User: The target is an MPN domain-containing protein from an Anaerolineae bacterium, possibly just one domain of it: MPDLIRVDFQSVISDVRQPKTQGRFVREVEHPIHITAPEIAAEYLMQSIFHPFRDFDQEEMWVLLLNTKNQITHETLIYRGTVNTALVRVAEIFKPAVWLNSPAIIASHNHPSGDPTPSPEDVHITRSIREAGQILGIEVLDHILIGNNVWISLKERGVSGFE
The starting design is a 67-residue minibinder: GREARLEWIRNAVDDPERVEFMDRVMDEVRPDASPAKRRRVRERFLRVLALGEDVALLDAEINAPDQ

Computed backbone of the complex, before any changes:
Amino acid sequence: MPDLIRVDFQSVISDVRQPKTQGRFVREVEHPIHITAPEIAAEYLMQSIFHPFRDFDQEEMWVLLLNTKNQITHETLIYRGTVNTALVRVAEIFKPAVWLNSPAIIASHNHPSGDPTPSPEDVHITRSIREAGQILGIEVLDHILIGNNVWISLKERGVSGFE
Amino acid sequence: GREARLEWIRNAVDDPERVEFMDRVMDEVRPDASPAKRRRVRERFLRVLALGEDVALLDAEINAPDQ
């Protein structure tokens, strides 16, 4: 059975879909999901996190935590809507992985428009995430942008420090 | 525990690789920040990661007047 894990710095337990909550919890996935290609992660994101498309009227940044076997073990909502400076966002993105001692992450966010084309800001934040991961010893496997039944892997595009 | 995490912060705050990374980020968000301001922001960032401090404290430090 899946377990709900609370990150130690949360003051309130909340559902991963609860809006405006800055308290964090990390949800353990029901069965670890082996990631061998970007489309596997993207399909999980579209079917299990950013579903249904109509329910996501704001951008949400999510992080998937992976073990040493490249299996997704946990998922967590990092922030929703208008975001702070890049440094604050990077800190939020890595906080669960640091506390759970996760060796790898996949970052992902949706575009409510349905068009997953990266903005310049998406490219910029991705570079910052990759650089922070290198310094922290946490591998950033991809940043996947989710639209309406379409997705883009920034790793596949070879941008933002992937390659 | 907490004492080990505080030790990690003390060793990391002036580590050249972390300084270099944080300076690149600060050049984009607060290019006029003094070295002292940059160090305070670095320390706050590390406290968020290692001690679980609220990211609002980091945001406040970034936006506070540099004097």
Where do they meet?

Expert: Binder helices 2, 3 and 4 cover a largely hydrophobic site that includes target L87, V88, A91, F94, I135 and L136, with target K95, H124 and E131 offering polar contacts. All structures and binding effects here are model predictions, and experiments might show otherwise.

User: Does R5H+L58F+D59N give the target a stronger partner than the starting design?

Expert: No, a weaker one is predicted, so the start remains the baseline, the best design so far. Binder R5 in helix 1 rests on target W99, while in helix 4, L58 meets target L87 and V88, and D59 meets V88. The variant cannot be placed reliably, and no single mutation can be blamed.

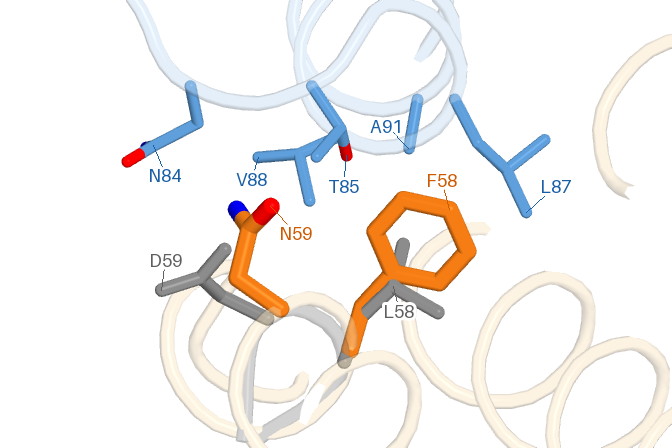
L58F and D59N are laid onto the earlier pose near target L87, V88 and A91, with old side chains gray, new ones orange and target residues blue. Dashes in these pictures mark polar contacts in a single prediction; only those that persist from model to model count as bonds in the text.

User: If R2H goes into the binder, is the complex more or less stable?

Expert: About equally stable, by prediction. Neither side chain at this helix 1 position holds a lasting target contact, and the baseline stands.

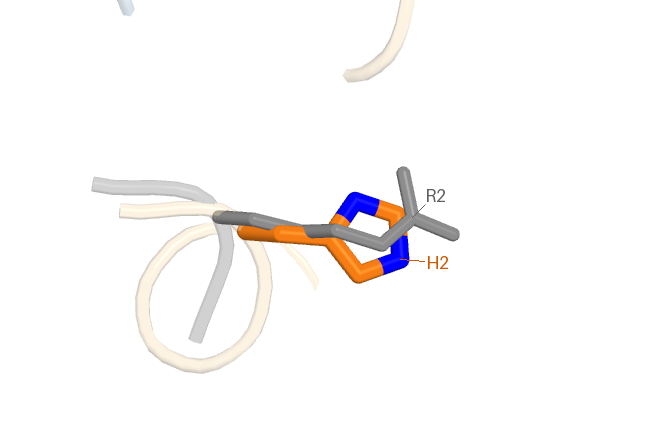
R2H is shown with no target residue close enough to draw.

User: Does V25Q leave binding unchanged?

Expert: No, predicted binding goes up, making this the baseline. Like valine, the helix 2 glutamine lies against target L87, but its amide also hydrogen-bonds to target S128, which plausibly helps. Binder V29 picks up target T85, while binder L58 leaves L87.

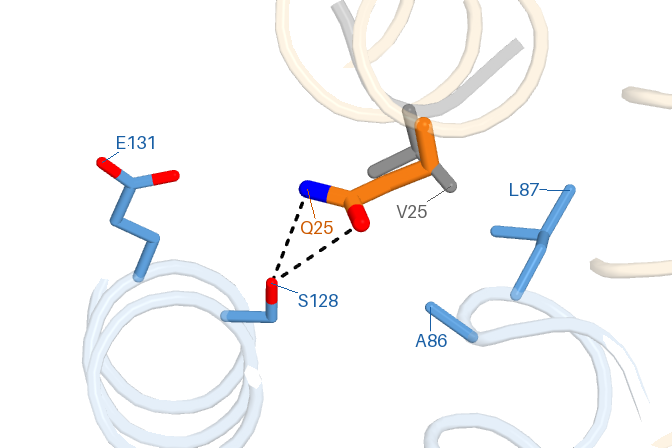
V25Q is shown with target L87, S128 and E131.

User: Give me a call on W8Y: keep, cut or indifferent?

Expert: Keep; modelled binding improves, and the baseline takes it. In helix 1, tryptophan contacts target I5, whereas tyrosine meets target M1, P2 and L4. The smaller ring may fit better there. Binder L49 also gains contact with target K95.

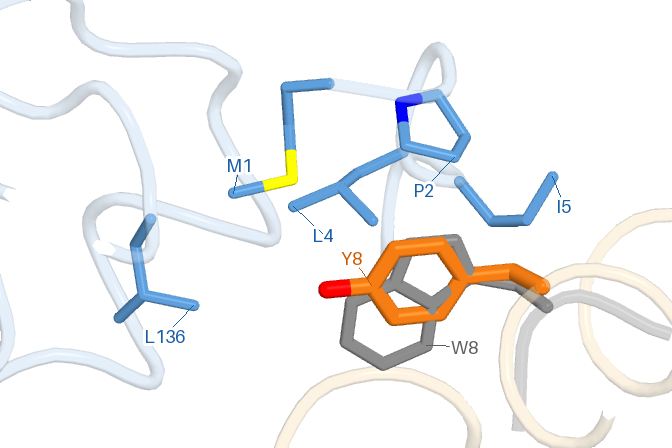
W8Y is shown with target M1, P2, L4, I5 and L136.

User: Does E20R make a stronger partner than the baseline?

Expert: No, an equivalent one is expected, so E20 stays. This helix 2 position has no persistent target contact with either charge.

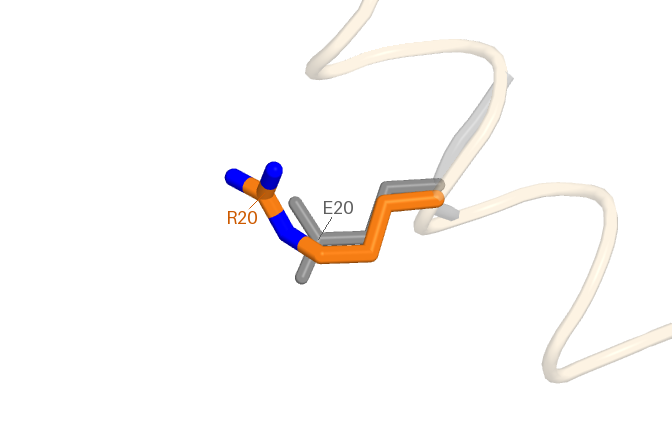
E20R is shown with no target residue within drawing range.

User: With A12L, is the complex more or less stable?

Expert: Much less stable in the prediction, so it is dropped. Neither residue at this helix 1 position reliably reaches the target, and binder V48 even gains target A91. The contacts don't explain the loss.

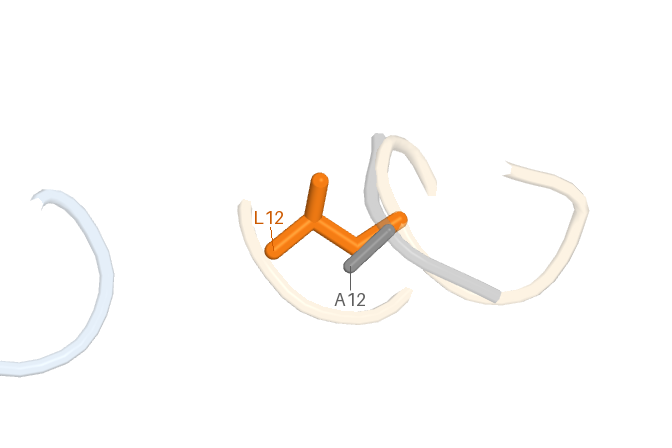
A12L is shown with the old binder laid onto the new pose and no target residue near enough to draw.

User: Does R2H leave binding unchanged on the present baseline?

Expert: Yes, computed binding is about the same. Position 2 still finds no regular partner on the target, and R2 stays.

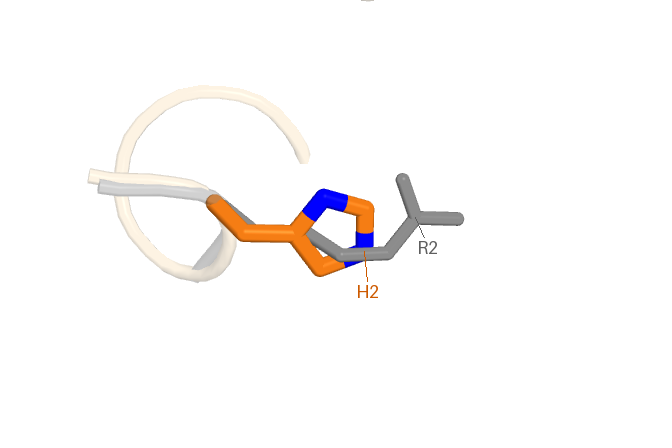
R2H is shown with the old binder laid onto the new pose and no target residue in range.

User: What is the call on G52L?

Expert: Cut; predicted binding worsens sharply. Binder G52 sits in the loop between helices 3 and 4, its backbone hydrogen-bonded to target K95. With leucine, no dependable pose emerges. The turn may need glycine's flexibility or lack room for a side chain.

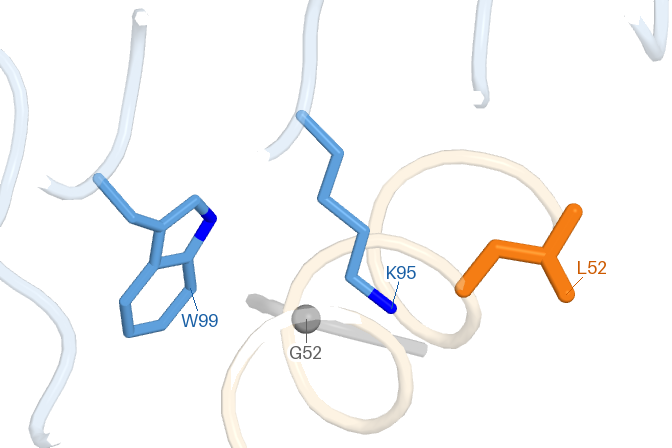
G52L is laid onto the earlier pose beside target K95 and W99.

User: Does R2H+I9L+R18F give the target a stronger partner?

Expert: Yes, a stronger one is predicted, and all three enter the baseline. The binder shifts, and its H2 now lies against target N101 with a backbone hydrogen bond. Binder L9 grazes target V98 and L136, where isoleucine had no stable contact, and F18 in helix 2 only brushes target I135, which arginine lay against. Binder R5 gains target V98 and hydrogen bonds to N101 and the S102 backbone. Better anchoring of helix 1 may explain the gain, but this round cannot divide the credit.

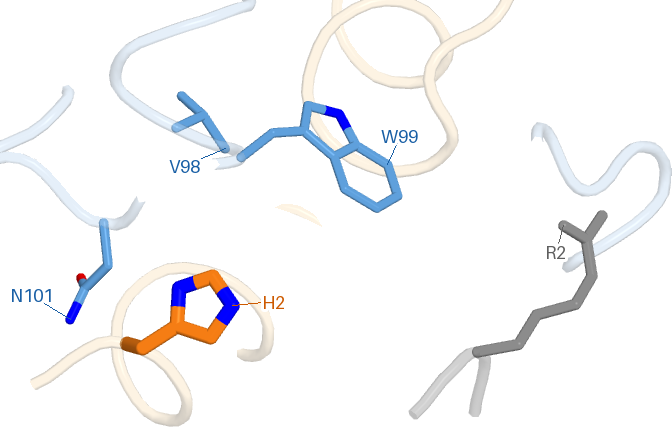
R2H is shown near target V98, W99 and N101, with the old binder laid onto the new pose.

User: If F18K goes in, is the complex more or less stable?

Expert: Less stable, as modelled, so F18 stays. Both side chains only skim target I135, but the pose moves: binder H2 loses its packing on target N101, and binder R5 loses target V98 and its hydrogen bond to N101. Phenylalanine may help position helix 1 indirectly.

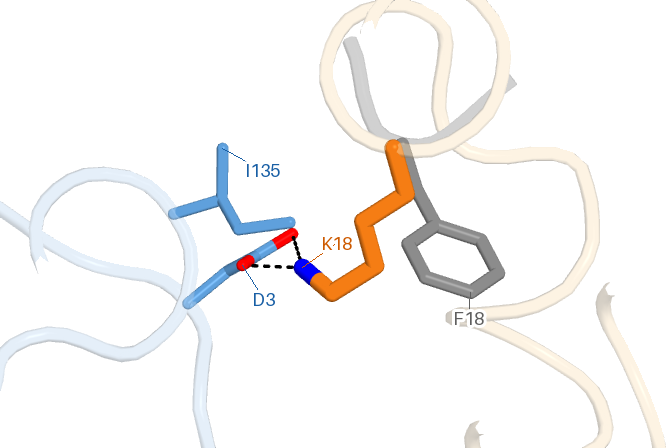
F18K is shown near target D3 and I135, with the old binder laid onto the new pose.

User: Does A12L leave this baseline's binding unchanged?

Expert: No, predicted binding goes up, and it joins the baseline. Leucine lightly touches target I135 and L136, where alanine had no consistent contact. As the pose adjusts, binder R5 hydrogen-bonds to the target A97 backbone, and binder Y8 trades packing on target I135 for a hydrogen bond to its backbone and packing on L136. The mutation that hurt earlier now helps, perhaps because the intervening changes repositioned helix 1.

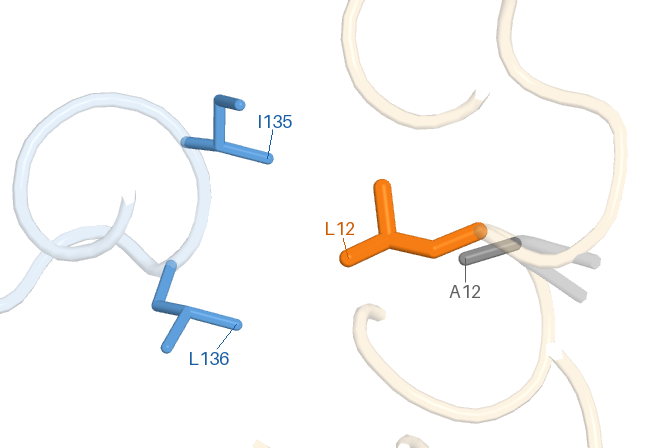
A12L is shown with target I135 and L136.

User: Keep, cut or indifferent on F21I?

Expert: Cut; computed binding worsens greatly. The helix 2 phenylalanine spans target S128, E131, A132 and I135, while isoleucine reaches only E131 and I135. A shorter, branched side chain probably cannot cover what the ring does. Binder L49 also loses its backbone hydrogen bond to target W99, and new contacts from binder R5 and L12 don't compensate.

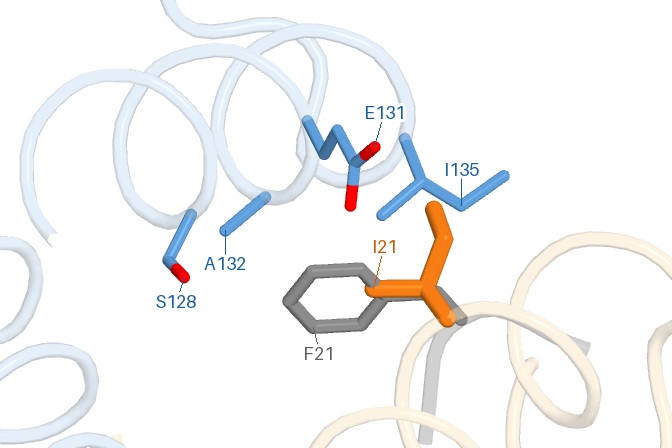
F21I is shown with target S128, E131, A132 and I135.

User: Does F18R make a stronger partner?

Expert: No, a far weaker one is predicted, so the baseline holds. Phenylalanine now rests on target I135, which arginine hardly reaches. The binder moves, its H2 no longer packs on target N101, and its R5 loses the backbones of target A97 and S102. Together with F18K, this suggests that a hydrophobic ring supports this pose better than a long, charged chain.

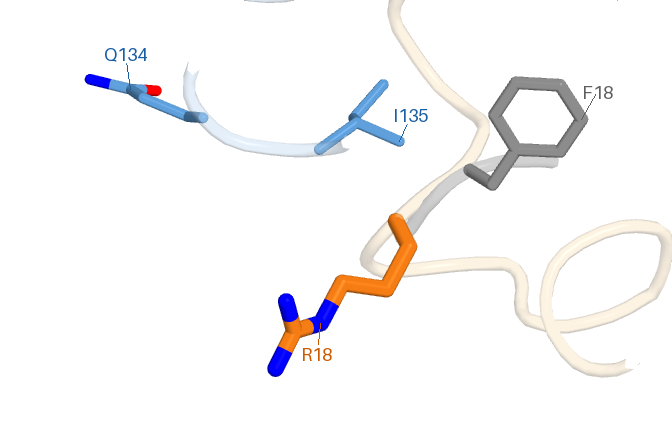
F18R is shown with target Q134 and I135.

User: With L9V+L12A+D54E, is the complex more or less stable?

Expert: Far less stable by prediction, and all three are discarded. In the baseline, binder L9 contacts target V98, binder L12 grazes target I135 and L136, and loop residue D54 brushes target K95. The variant has no trustworthy pose. Shrinking both leucines may undermine helix 1, but their effects cannot be separated from that of D54E.

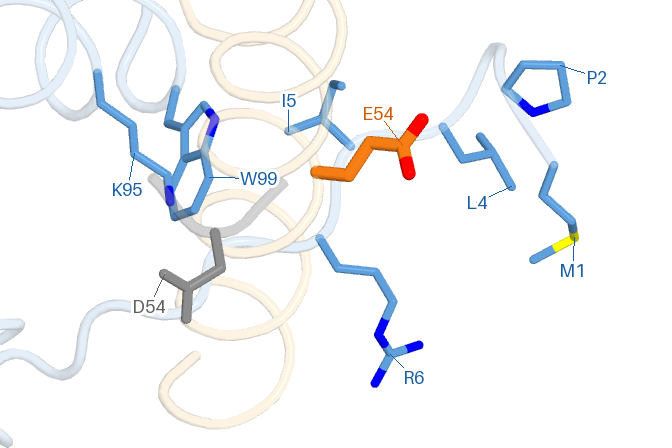
D54E is laid onto the earlier pose near target residues including R6, K95 and W99.

User: Does E17N leave binding unchanged?

Expert: Yes, essentially unchanged in the model, so E17 remains. The shorter asparagine loosens this helix 2 contact with target I135, while binder R10 picks up target M1. The acidic side chain seems dispensable.

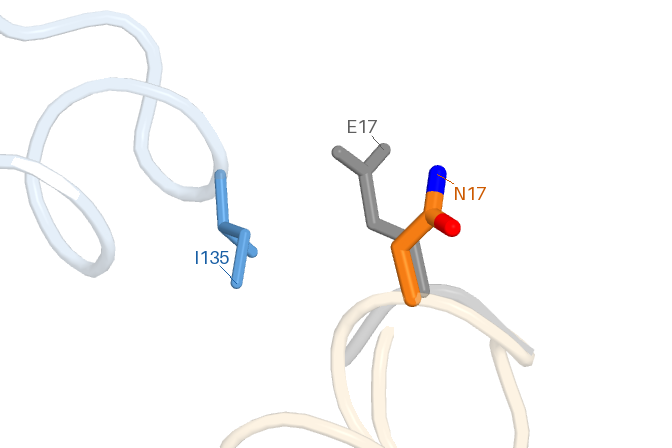
E17N is shown beside target I135.

User: And the call on D59P?

Expert: Indifferent; predicted binding is flat, and D59 stays. Proline meets target V88 as aspartate does. Binder R5 trades target V98 for the G137 backbone, and binder L58 regains target L87. The hydrogen bonds from binder Q25 to target S128 and binder L49 to target W99 disappear, so neither looks essential alone.

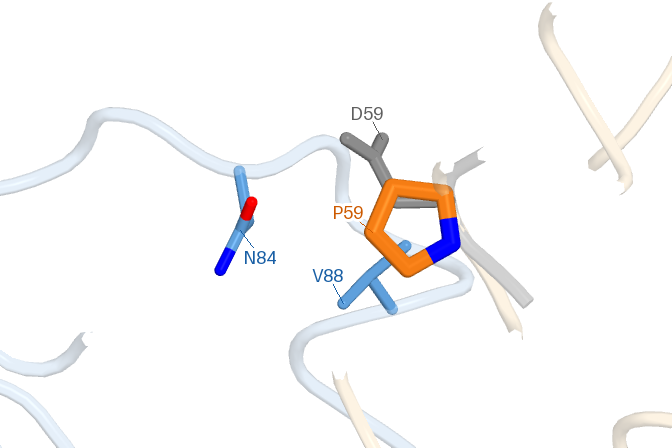
D59P is shown with target N84 and V88.

User: Does E28L give the target a stronger partner?

Expert: No, an equivalent one is expected, and E28 stays. Leucine gives up the helix 2 glutamate's hydrogen bond to target H124 without finding a partner of its own. Elsewhere, binder R5 gains the target G137 backbone, binder L12 settles on target I135, and binder L49 loses its bond to target W99. The H124 bond probably contributes little.

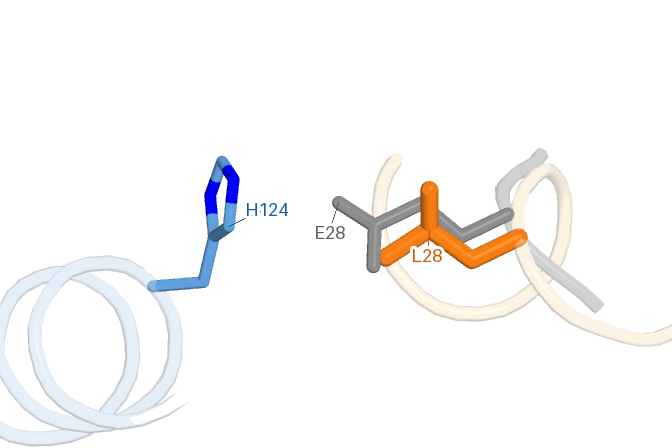
E28L is shown beside target H124.

User: Which design is best overall?

Expert: The one carrying R2H+W8Y+I9L+A12L+R18F+V25Q, which has a confidently modelled interface and is predicted to bind far better than the start: GHEARLEYLRNLVDDPEFVEFMDRQMDEVRPDASPAKRRRVRERFLRVLALGEDVALLDAEINAPDQ

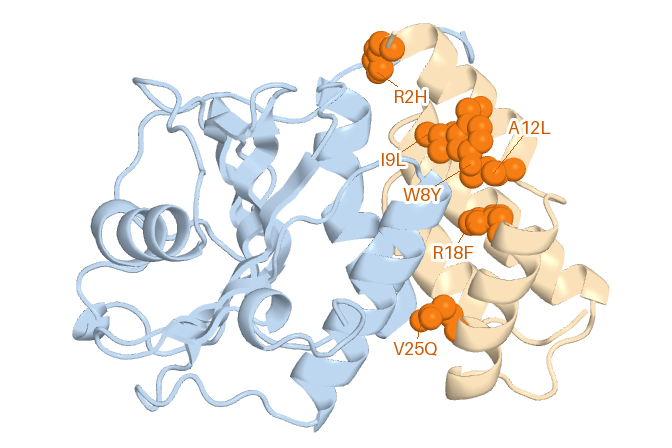
The whole final complex has the target in pale blue, the binder in pale orange and the side chains that differ from the start as orange spheres.

User: What does this target want from a binder?

Expert: The predictions favor hydrophobic cover across the site, edged with hydrogen bonds. In helix 2, they favor phenylalanine at binder position 21, spanning target S128 to I135, phenylalanine at 18 beside I135, and glutamine at 25 between target L87 and S128.

In helix 1, they favor tyrosine at 8, which ends up by target I135 and L136, and leucine at 12, though only alongside R2H+I9L+R18F. Binder H2, R5 and L9 hold the target stretch from A97 to S102, but H2 showed no benefit alone and L9 was never tested singly.

Binder F45, L49, V55 and I62 supply hydrophobic packing along target L87 to V98, and binder R24 forms a salt bridge with target E131, although no round mutates them. Binder positions 17, 20, 28 and 59 each tolerate the single substitution tried there.

The predictions argue against leucine in place of binder G52, whose backbone bonds to target K95, against isoleucine at 21, and against lysine or arginine at 18 once helix 1 is seated.